A nanobody against a plant peptidase M14 domain protein

The starting design was a 113-residue nanobody that sat against a mostly helical surface of its target, a peptidase M14 domain-containing protein from flowering plants (Mesangiospermae). Every structure and binding outcome described here comes from a prediction model, and none was measured experimentally.

Target sequence: MLFIGNVHGDEPVGREVLMQLAYWLCDNYLKDPLATLIVENTHLHILPSMNPDGFALRRRGNANNVDLNRDFPDQFFPNNDDIKQRQPETRAIMNWIKQEHFTASASLHGGALVANYPWDGSRDTRKQYYGCPDDKAFRYMASMYSQSHYNMSLSKEFEGGITNGALWYPIYGGMQDWNYIHGGCFELTLEISDVKWPKASELLVIWKQNKMSMLNLVASLVKVRYSYCSIPMVMHQKE

Starting nanobody: EVQLVESGGGVVQPGGSLRLSCVASRIKSKVPNMAWYRQTPGNQRDWLATILPFGNTLYADSVKGRFTVSRDNAKNTVYLQMNSLRPEDTALYYCRDLIFEYWGQGTLVTVSS

Backbone model:
């Protein structure tokens, strides 16, 4: 399982929540049965910030002002196929996904409260529901996250607290779809705060609201790791 | 505001069985993580079992193989099936919501001849 925060430099909430997750797992190992299950039975990887330069500059893009969630190759359009122009942060993730065979991943964003799943865009660029081949498994994973959250599943904007990316608003060159197609990685895009840059006093509340959602998403992989040796299609059958 | 109500406690002979229920009320969403605890006088609450989303279960070594946790999402109810009961299983049994960290009021189980 891989968690990635701070893809956009002006969305630091994932960075802070992921640091809290790492501290909580270390502090509660052998004291909490779910923490113990995760630590003993999973290879959990945490990247608090994909975009440390953008974070330091307090802007959406990286040091070169490139939106990293538009810099990946896209399955519908040949945008960003030129590896020479690809940003270093994007290349690092692509290499990491190819080297490590992650079963699932999630990126943590700000600006909404919803669990987003593939595809991020439609072939004809219209705003419409556009499911990937594993749509049922992705809806299952997204629903697990939203229903384990304090209030995400109660959203009036997003029924059940989940959304198809293409239905919400199409994007192309995103990390979610690339990691799925080329890494065999079941990746969600998690929007965990309505405010992109919340006050420091709100971060512990956001952590508490998202804690069990992240733990349940990781714990759902334990059976798959034992039974099926990282075959991606097995994930949608439940671990 | 979540309210948890345990039921099904009572008096049973050693080797007997009971099924406890925990009904969650005033929740619009499913209750994905629930746990069972028990407490004897003068002691802390001991963790027994956890049910994770979609049916995954965890058990304390002291009850593995004798106790089974299950869920009925349509009824917002979590069950603890207790088999091969022993006198040392005599306790006040609590359910707990692990998301919001609420406790029920408890239901008493007495195992005696």
């Amino acid at each position: 399982m891989l968690f990635i925060g701070n893809v956009h430099g002006d969305e630091p909430v994932g960075r802070e929540v992921l640091m809290q997750l790492a501290y909580w797992l270390c502090d509660n190992y052998l004291k909490d049965p779910l923490a113990t299950l995760i630590v003993e039975n999973t290879h959990l990887h945490i990247l608090p910030s994909m975009n440390p330069d953008g974070f330091a500059l307090r802007r959406r893009g990286n040091a070169n002002n490139v939106d990293l969630n538009r810099d990946f190759p896209d399955q519908f359009f040949p945008n960003n196929d030129d590896i020479k122009q690809r940003q270093p942060e994007t290349r690092a993730i692509m290499n990491w996904i190819k080297q490590e065979h992650f079963t699932a991943s999630a990126s943590l964003h700000g600006g909404a409260l919803v669990a987003n799943y593939p595809w991020d865009g439609s072939r004809d660029t219209r705003k419409q529901y556009y499911g990937c081949p594993d749509d049922k498994a992705f809806r299952y994973m997204a629903s697990m996250y939203s229903q384990s959250h304090y209030n995400m599943s109660l959203s009036k904007e997003f029924e059940g607290g989940i959304t198809n990316g293409a239905l919400w608003y199409p994007i192309y060159g995103g990390m979610q779809d690339w990691n799925y197609i080329h890494g065999g990685c079941f990746e969600l895009t998690l929007e965990i705060s309505d405010v992109k840059w919340p006050k420091a006093s709100e971060l512990l509340v956001i952590w508490k609201q998202n804690k069990m959602s992240m733990l349940n998403l990781v714990a759902s992989l334990v059976k798959v790791r034992y039974s099926y040796c990282s075959i991606p299609m097995v994930m949608h059958q439940k671990e | 505001e979540v309210q948890l109500v345990e039921s099904g406690g009572g008096v049973v002979q050693p080797g007997g069985s009971l099924r406890l229920s925990c009904v969650a009320s005033r929740i619009k969403s499913k209750v994905p993580n629930m746990a069972w605890y028990r407490q004897t006088p003068g002691n802390q609450r001991d963790w027994l079992a956890t049910i994770l989303p979609f049916g995954n279960t965890l058990y304390a070594d002291s009850v593995k193989g004798r106790f089974t946790v299950s869920r009925d999402n349509a009824k917002n109810t979590v069950y603890l099936q207790m088999n091969s009961l022993r006198p040392e299983d005599t306790a006040l049994y609590y359910c707990r919501d692990l998301i919001f960290e609420y406790w029920g009021q408890g239901t008493l189980v007495t195992v005696s001849s």

Residues are numbered sequentially along each chain, without an antibody numbering scheme. The nanobody's CDR2 supplied much of the nonpolar contact, with L52 against target L34, P53 against M144 and N216, F54 against Y140 and M144, and L58 against P33 and L37. Framework residue W47 also rested on target P33. From CDR1, K28 reached target L154, P32 met S148, and N33 lay against M212 while hydrogen bonding to N216. In CDR3, I99 touched target S148, Y150 and M212, F100 leaned on Y150, and E101 formed a salt bridge with K211. Each variant was compared with its parent, the best design up to that point, and all mutations were in the nanobody.

L52M replaced the CDR2 leucine that lay against target L34. Predicted affinity was essentially unchanged, and the parent was kept. The pose shifted, and the methionine gave up L34 and only grazed target N216 and A219. A flexible side chain of similar size and greasiness was apparently an adequate substitute, even without the original contact.

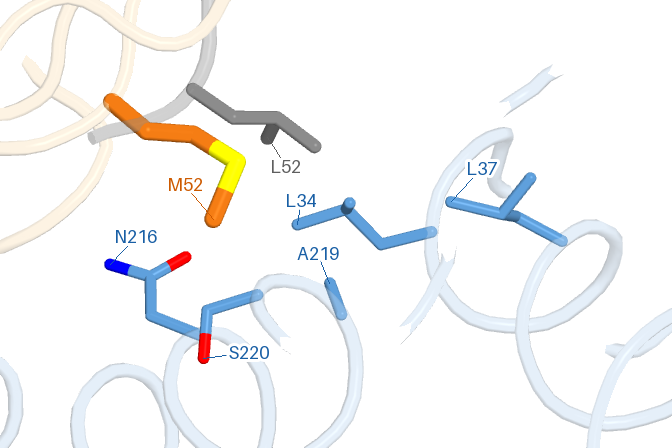
L52M with the old side chain in gray, the new one in orange, and target L34, L37, N216, A219 and S220 in blue. Each close-up shows one of several predicted models, with close polar atoms joined by dashes; the text goes by what most predictions agree on, which may be fewer bonds.

P53L changed the neighboring proline, which sat against target M144 and N216. The predicted effect was strongly negative, and the model could no longer place the nanobody with confidence. Proline is compact and restrains the backbone, so leucine may have crowded the target helices, loosened CDR2, or both.

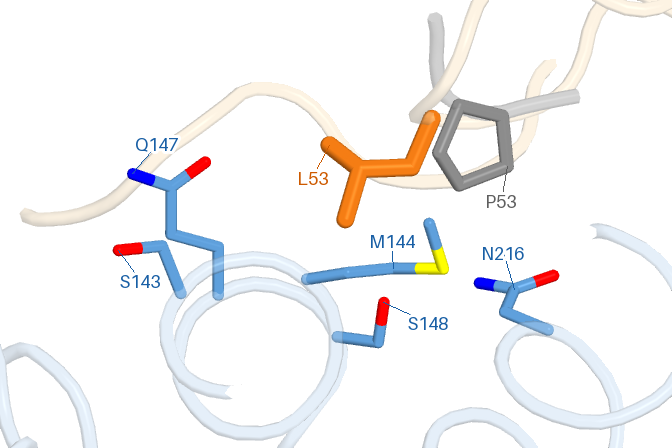
P53L laid onto the parent's pose, with target S143, M144, Q147, S148 and N216.

In CDR3, I99F altered the residue lodged among target S148, Y150 and M212. This variant scored far below the parent and had no reliable pose. Both side chains are hydrophobic, which points to shape as the problem: a long, flat ring probably could not fit where the branched isoleucine did.

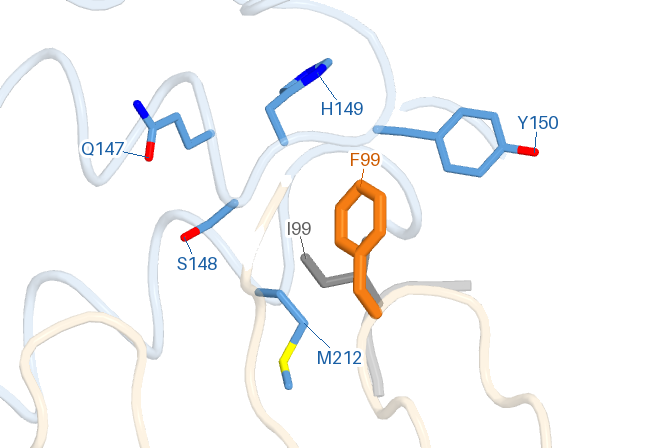
I99F with target Q147, S148, H149, Y150 and M212.

G55F put an aromatic side chain on a CDR2 glycine that had no consistent contact with the target. Predicted affinity increased, and this variant became the parent. The phenylalanine found no stable partner in this model either, but the pose moved. Nanobody S29 gained a hydrogen bond to the backbone of target Q147, and nanobody L98 came against M212 as N33 left it. The benefit may therefore have been indirect, through a reseating of the loops.

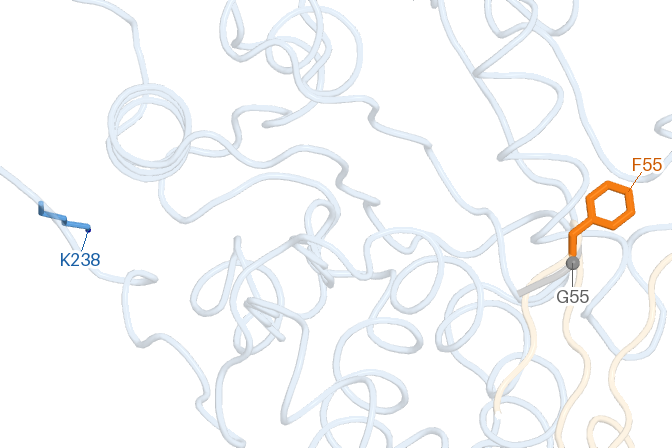
G55F with target K238.

On that background, F100L exchanged the CDR3 ring that leaned on target Y150. The variant scored below the parent and was set aside. Leucine still reached Y150, although the hydrogen bond from nanobody S29 to the target Q147 backbone disappeared. An aliphatic side chain probably matches the face of a tyrosine less well than another ring does.

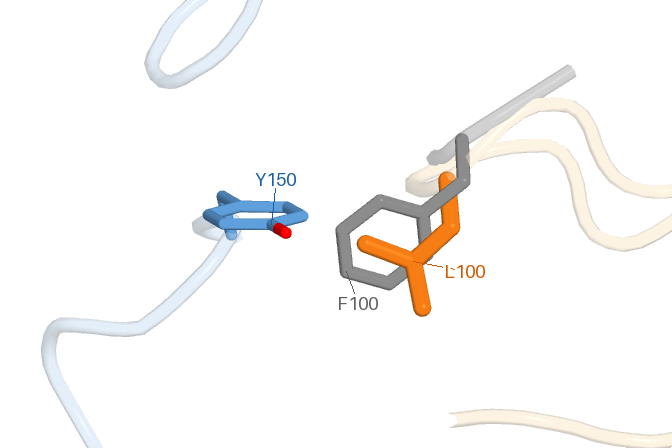
F100L in the G55F background, with target Y150.

N56D changed a CDR2 asparagine that only brushed target S220. The predicted effect was positive, and G55F/N56D became the parent. The aspartate made glancing contact with target K223. A negative charge near that lysine is a plausible source of the gain, but no salt bridge was seen, so the explanation is tentative.

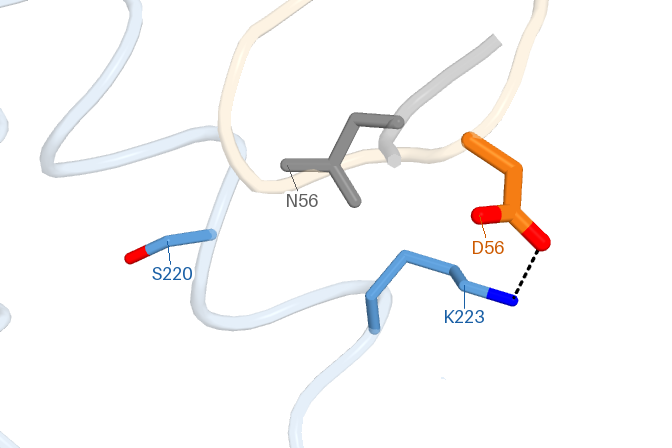
N56D with target S220 and K223.

F100L was then made in G55F/N56D, again replacing the phenylalanine beside target Y150. Predicted affinity decreased here too. Leucine kept the tyrosine contact, and this time nothing was lost elsewhere, which suggests that the cost lay in the side chain itself more than in the S29 hydrogen bond.

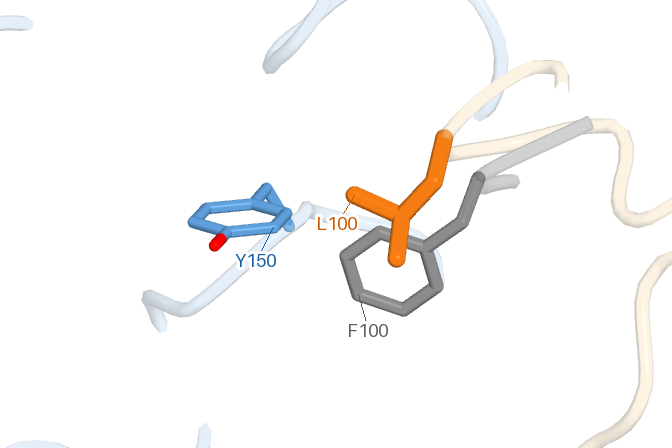
F100L in the G55F/N56D background, with target Y150.

N33D placed a charge on the CDR1 residue that hydrogen bonded to target N216. It scored below the parent. Yet the aspartate kept that bond, added one to target S148 and lay against M212, so the contacts alone do not explain the result. Partly burying a carboxylate with no positive partner may have cost more than the extra interactions returned.

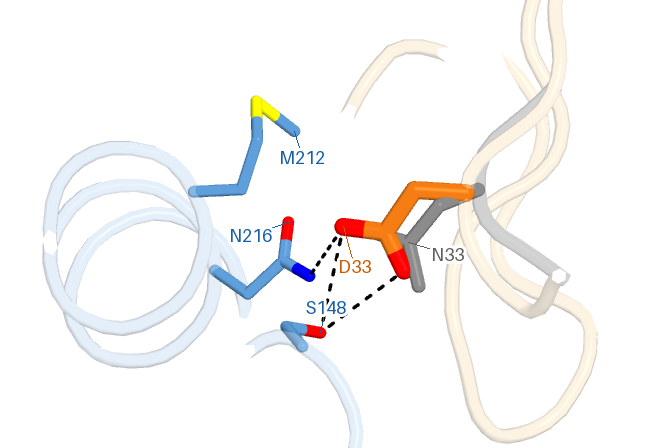
N33D with target S148, M212 and N216.

E101D shortened the CDR3 acid that paired with target K211. The predicted effect was negative. The aspartate held no lasting contact with the target, and nanobody L52 also lost its contact with target L34. The charge was the same, so glutamate's extra methylene was probably needed to reach the lysine.

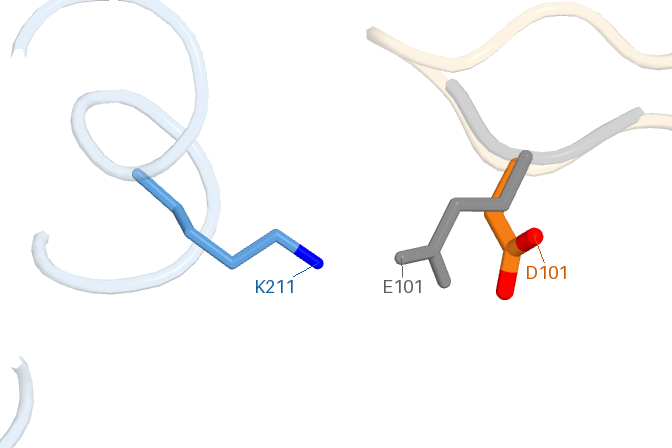
E101D with target K211.

V31F enlarged a CDR1 valine that rested on target Q147. The variant scored about level with the parent, which stayed in place. The ring spread across target Y140, S143, M144 and Q147, while nanobody S29 and N33 gained hydrogen bonds to Q147 and S148, respectively. There was evidently room for bulk here, but why the larger footprint brought no predicted gain is unclear.

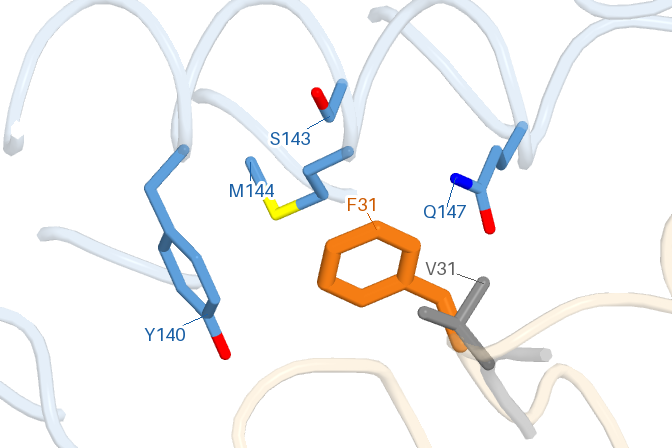
V31F with target Y140, S143, M144 and Q147.

F100N put a small amide in place of the ring against target Y150. Predicted affinity fell sharply, even though the asparagine still touched the tyrosine. Phenylalanine thus did best, leucine worse and asparagine much worse, an order consistent with a need for broad nonpolar surface, preferably aromatic.

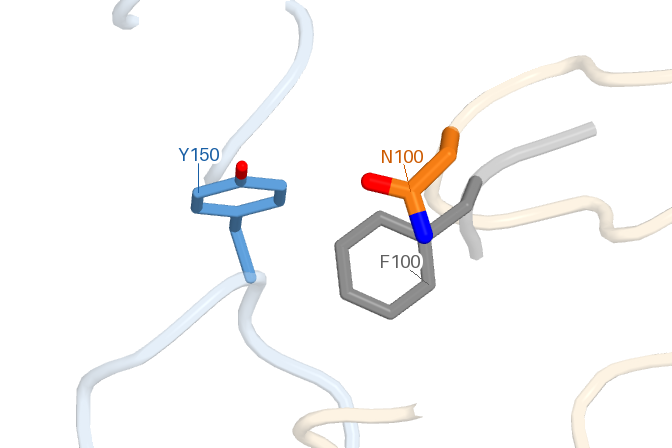
F100N with target Y150.

L52R introduced a long, positively charged side chain where leucine met target L34. The predicted effect was large and negative, with no dependable pose to inspect. In the parent's arrangement, arginine would have to settle near target L34, L37 and A219, which offer nothing to balance its charge.

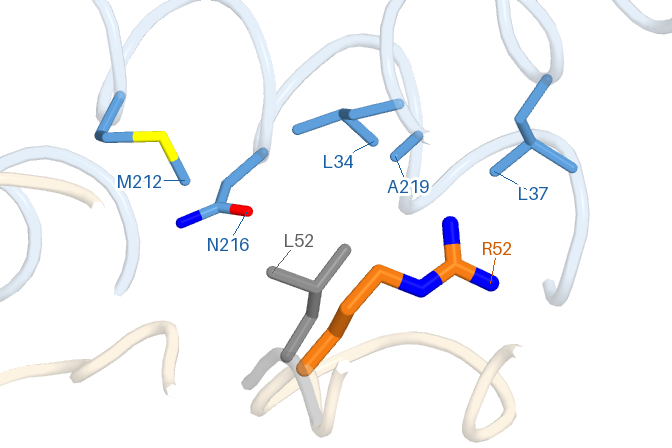
L52R laid onto the parent's pose, with target L34, L37, M212, N216 and A219.

L52S swapped the same leucine, next to target L34, for a small polar residue. It scored far below the parent, and its placement was also uncertain. Serine would hardly crowd the site, so lost hydrophobic filling is the likelier cause. Taken with the tolerated methionine and the costly arginine, this suggests a preference for a medium-sized nonpolar side chain.

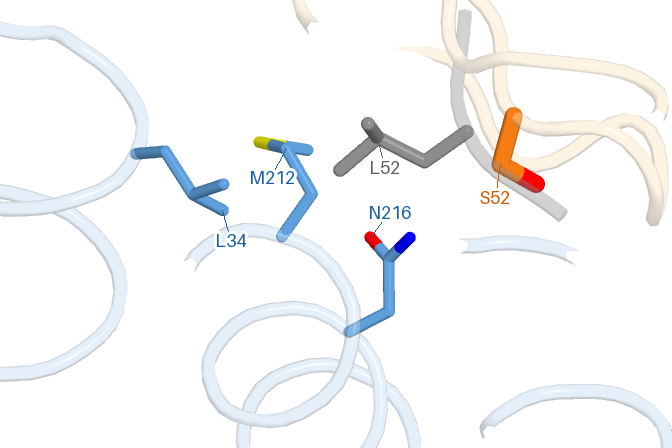
L52S laid onto the parent's pose, with target L34, M212 and N216.

N33L replaced the amide bonded to target N216 with a hydrocarbon of similar size. Predicted affinity dropped steeply, and the model settled on no convincing pose. Leucine cannot make the side-chain hydrogen bond, whereas aspartate had kept it and suffered less. The position seems to need a polar group, ideally an uncharged one.

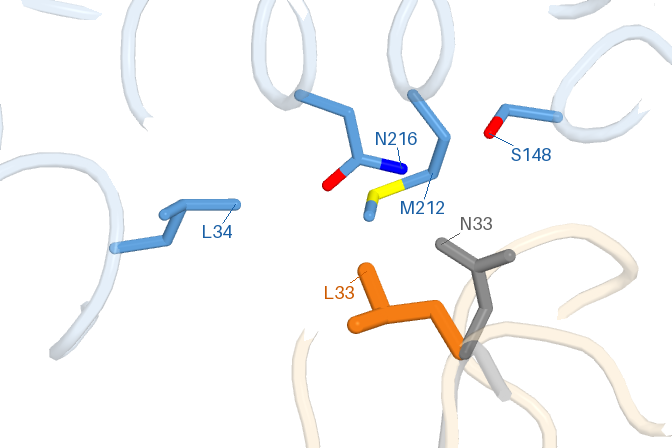
N33L laid onto the parent's pose, with target L34, S148, M212 and N216.

The best design overall was G55F/N56D, which scored far above the starting nanobody, with a moderately confident predicted interface.

Its sequence: EVQLVESGGGVVQPGGSLRLSCVASRIKSKVPNMAWYRQTPGNQRDWLATILPFFDTLYADSVKGRFTVSRDNAKNTVYLQMNSLRPEDTALYYCRDLIFEYWGQGTLVTVSS

In this model, nanobody F55 lay against target L37, V222 and K223, contacts it had not held steadily when first introduced. N56D may have helped the ring settle onto that patch.

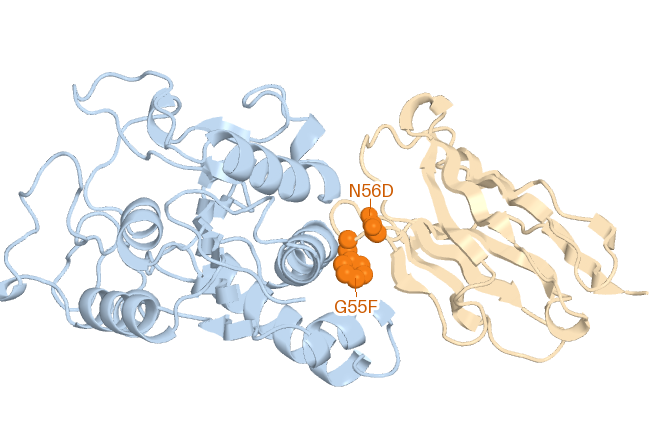
The whole final complex, with the target in pale blue, the nanobody in pale orange, and the side chains that differ from the start as orange spheres.

For this target, the predictions favor a largely nonpolar CDR2: leucine or methionine at 52, proline at 53, and phenylalanine at 55 toward target L37 and V222, with aspartate at 56 near K223. Nanobody W47, F54, L58 and L98 add hydrophobic contact, though their positions were never varied. In CDR3, the predictions favor isoleucine at 99 beside target M212, an aromatic ring at 100 against Y150, and glutamate at 101 to reach K211. In CDR1, they favor a neutral amide at 33 for target N216, while 31 accepts valine or phenylalanine. They argue against leucine at 53, a ring at 99, polar or charged residues at 52, smaller side chains at 100 or 101, and either an acid or a hydrocarbon at 33. Added contacts alone were a poor guide to predicted affinity.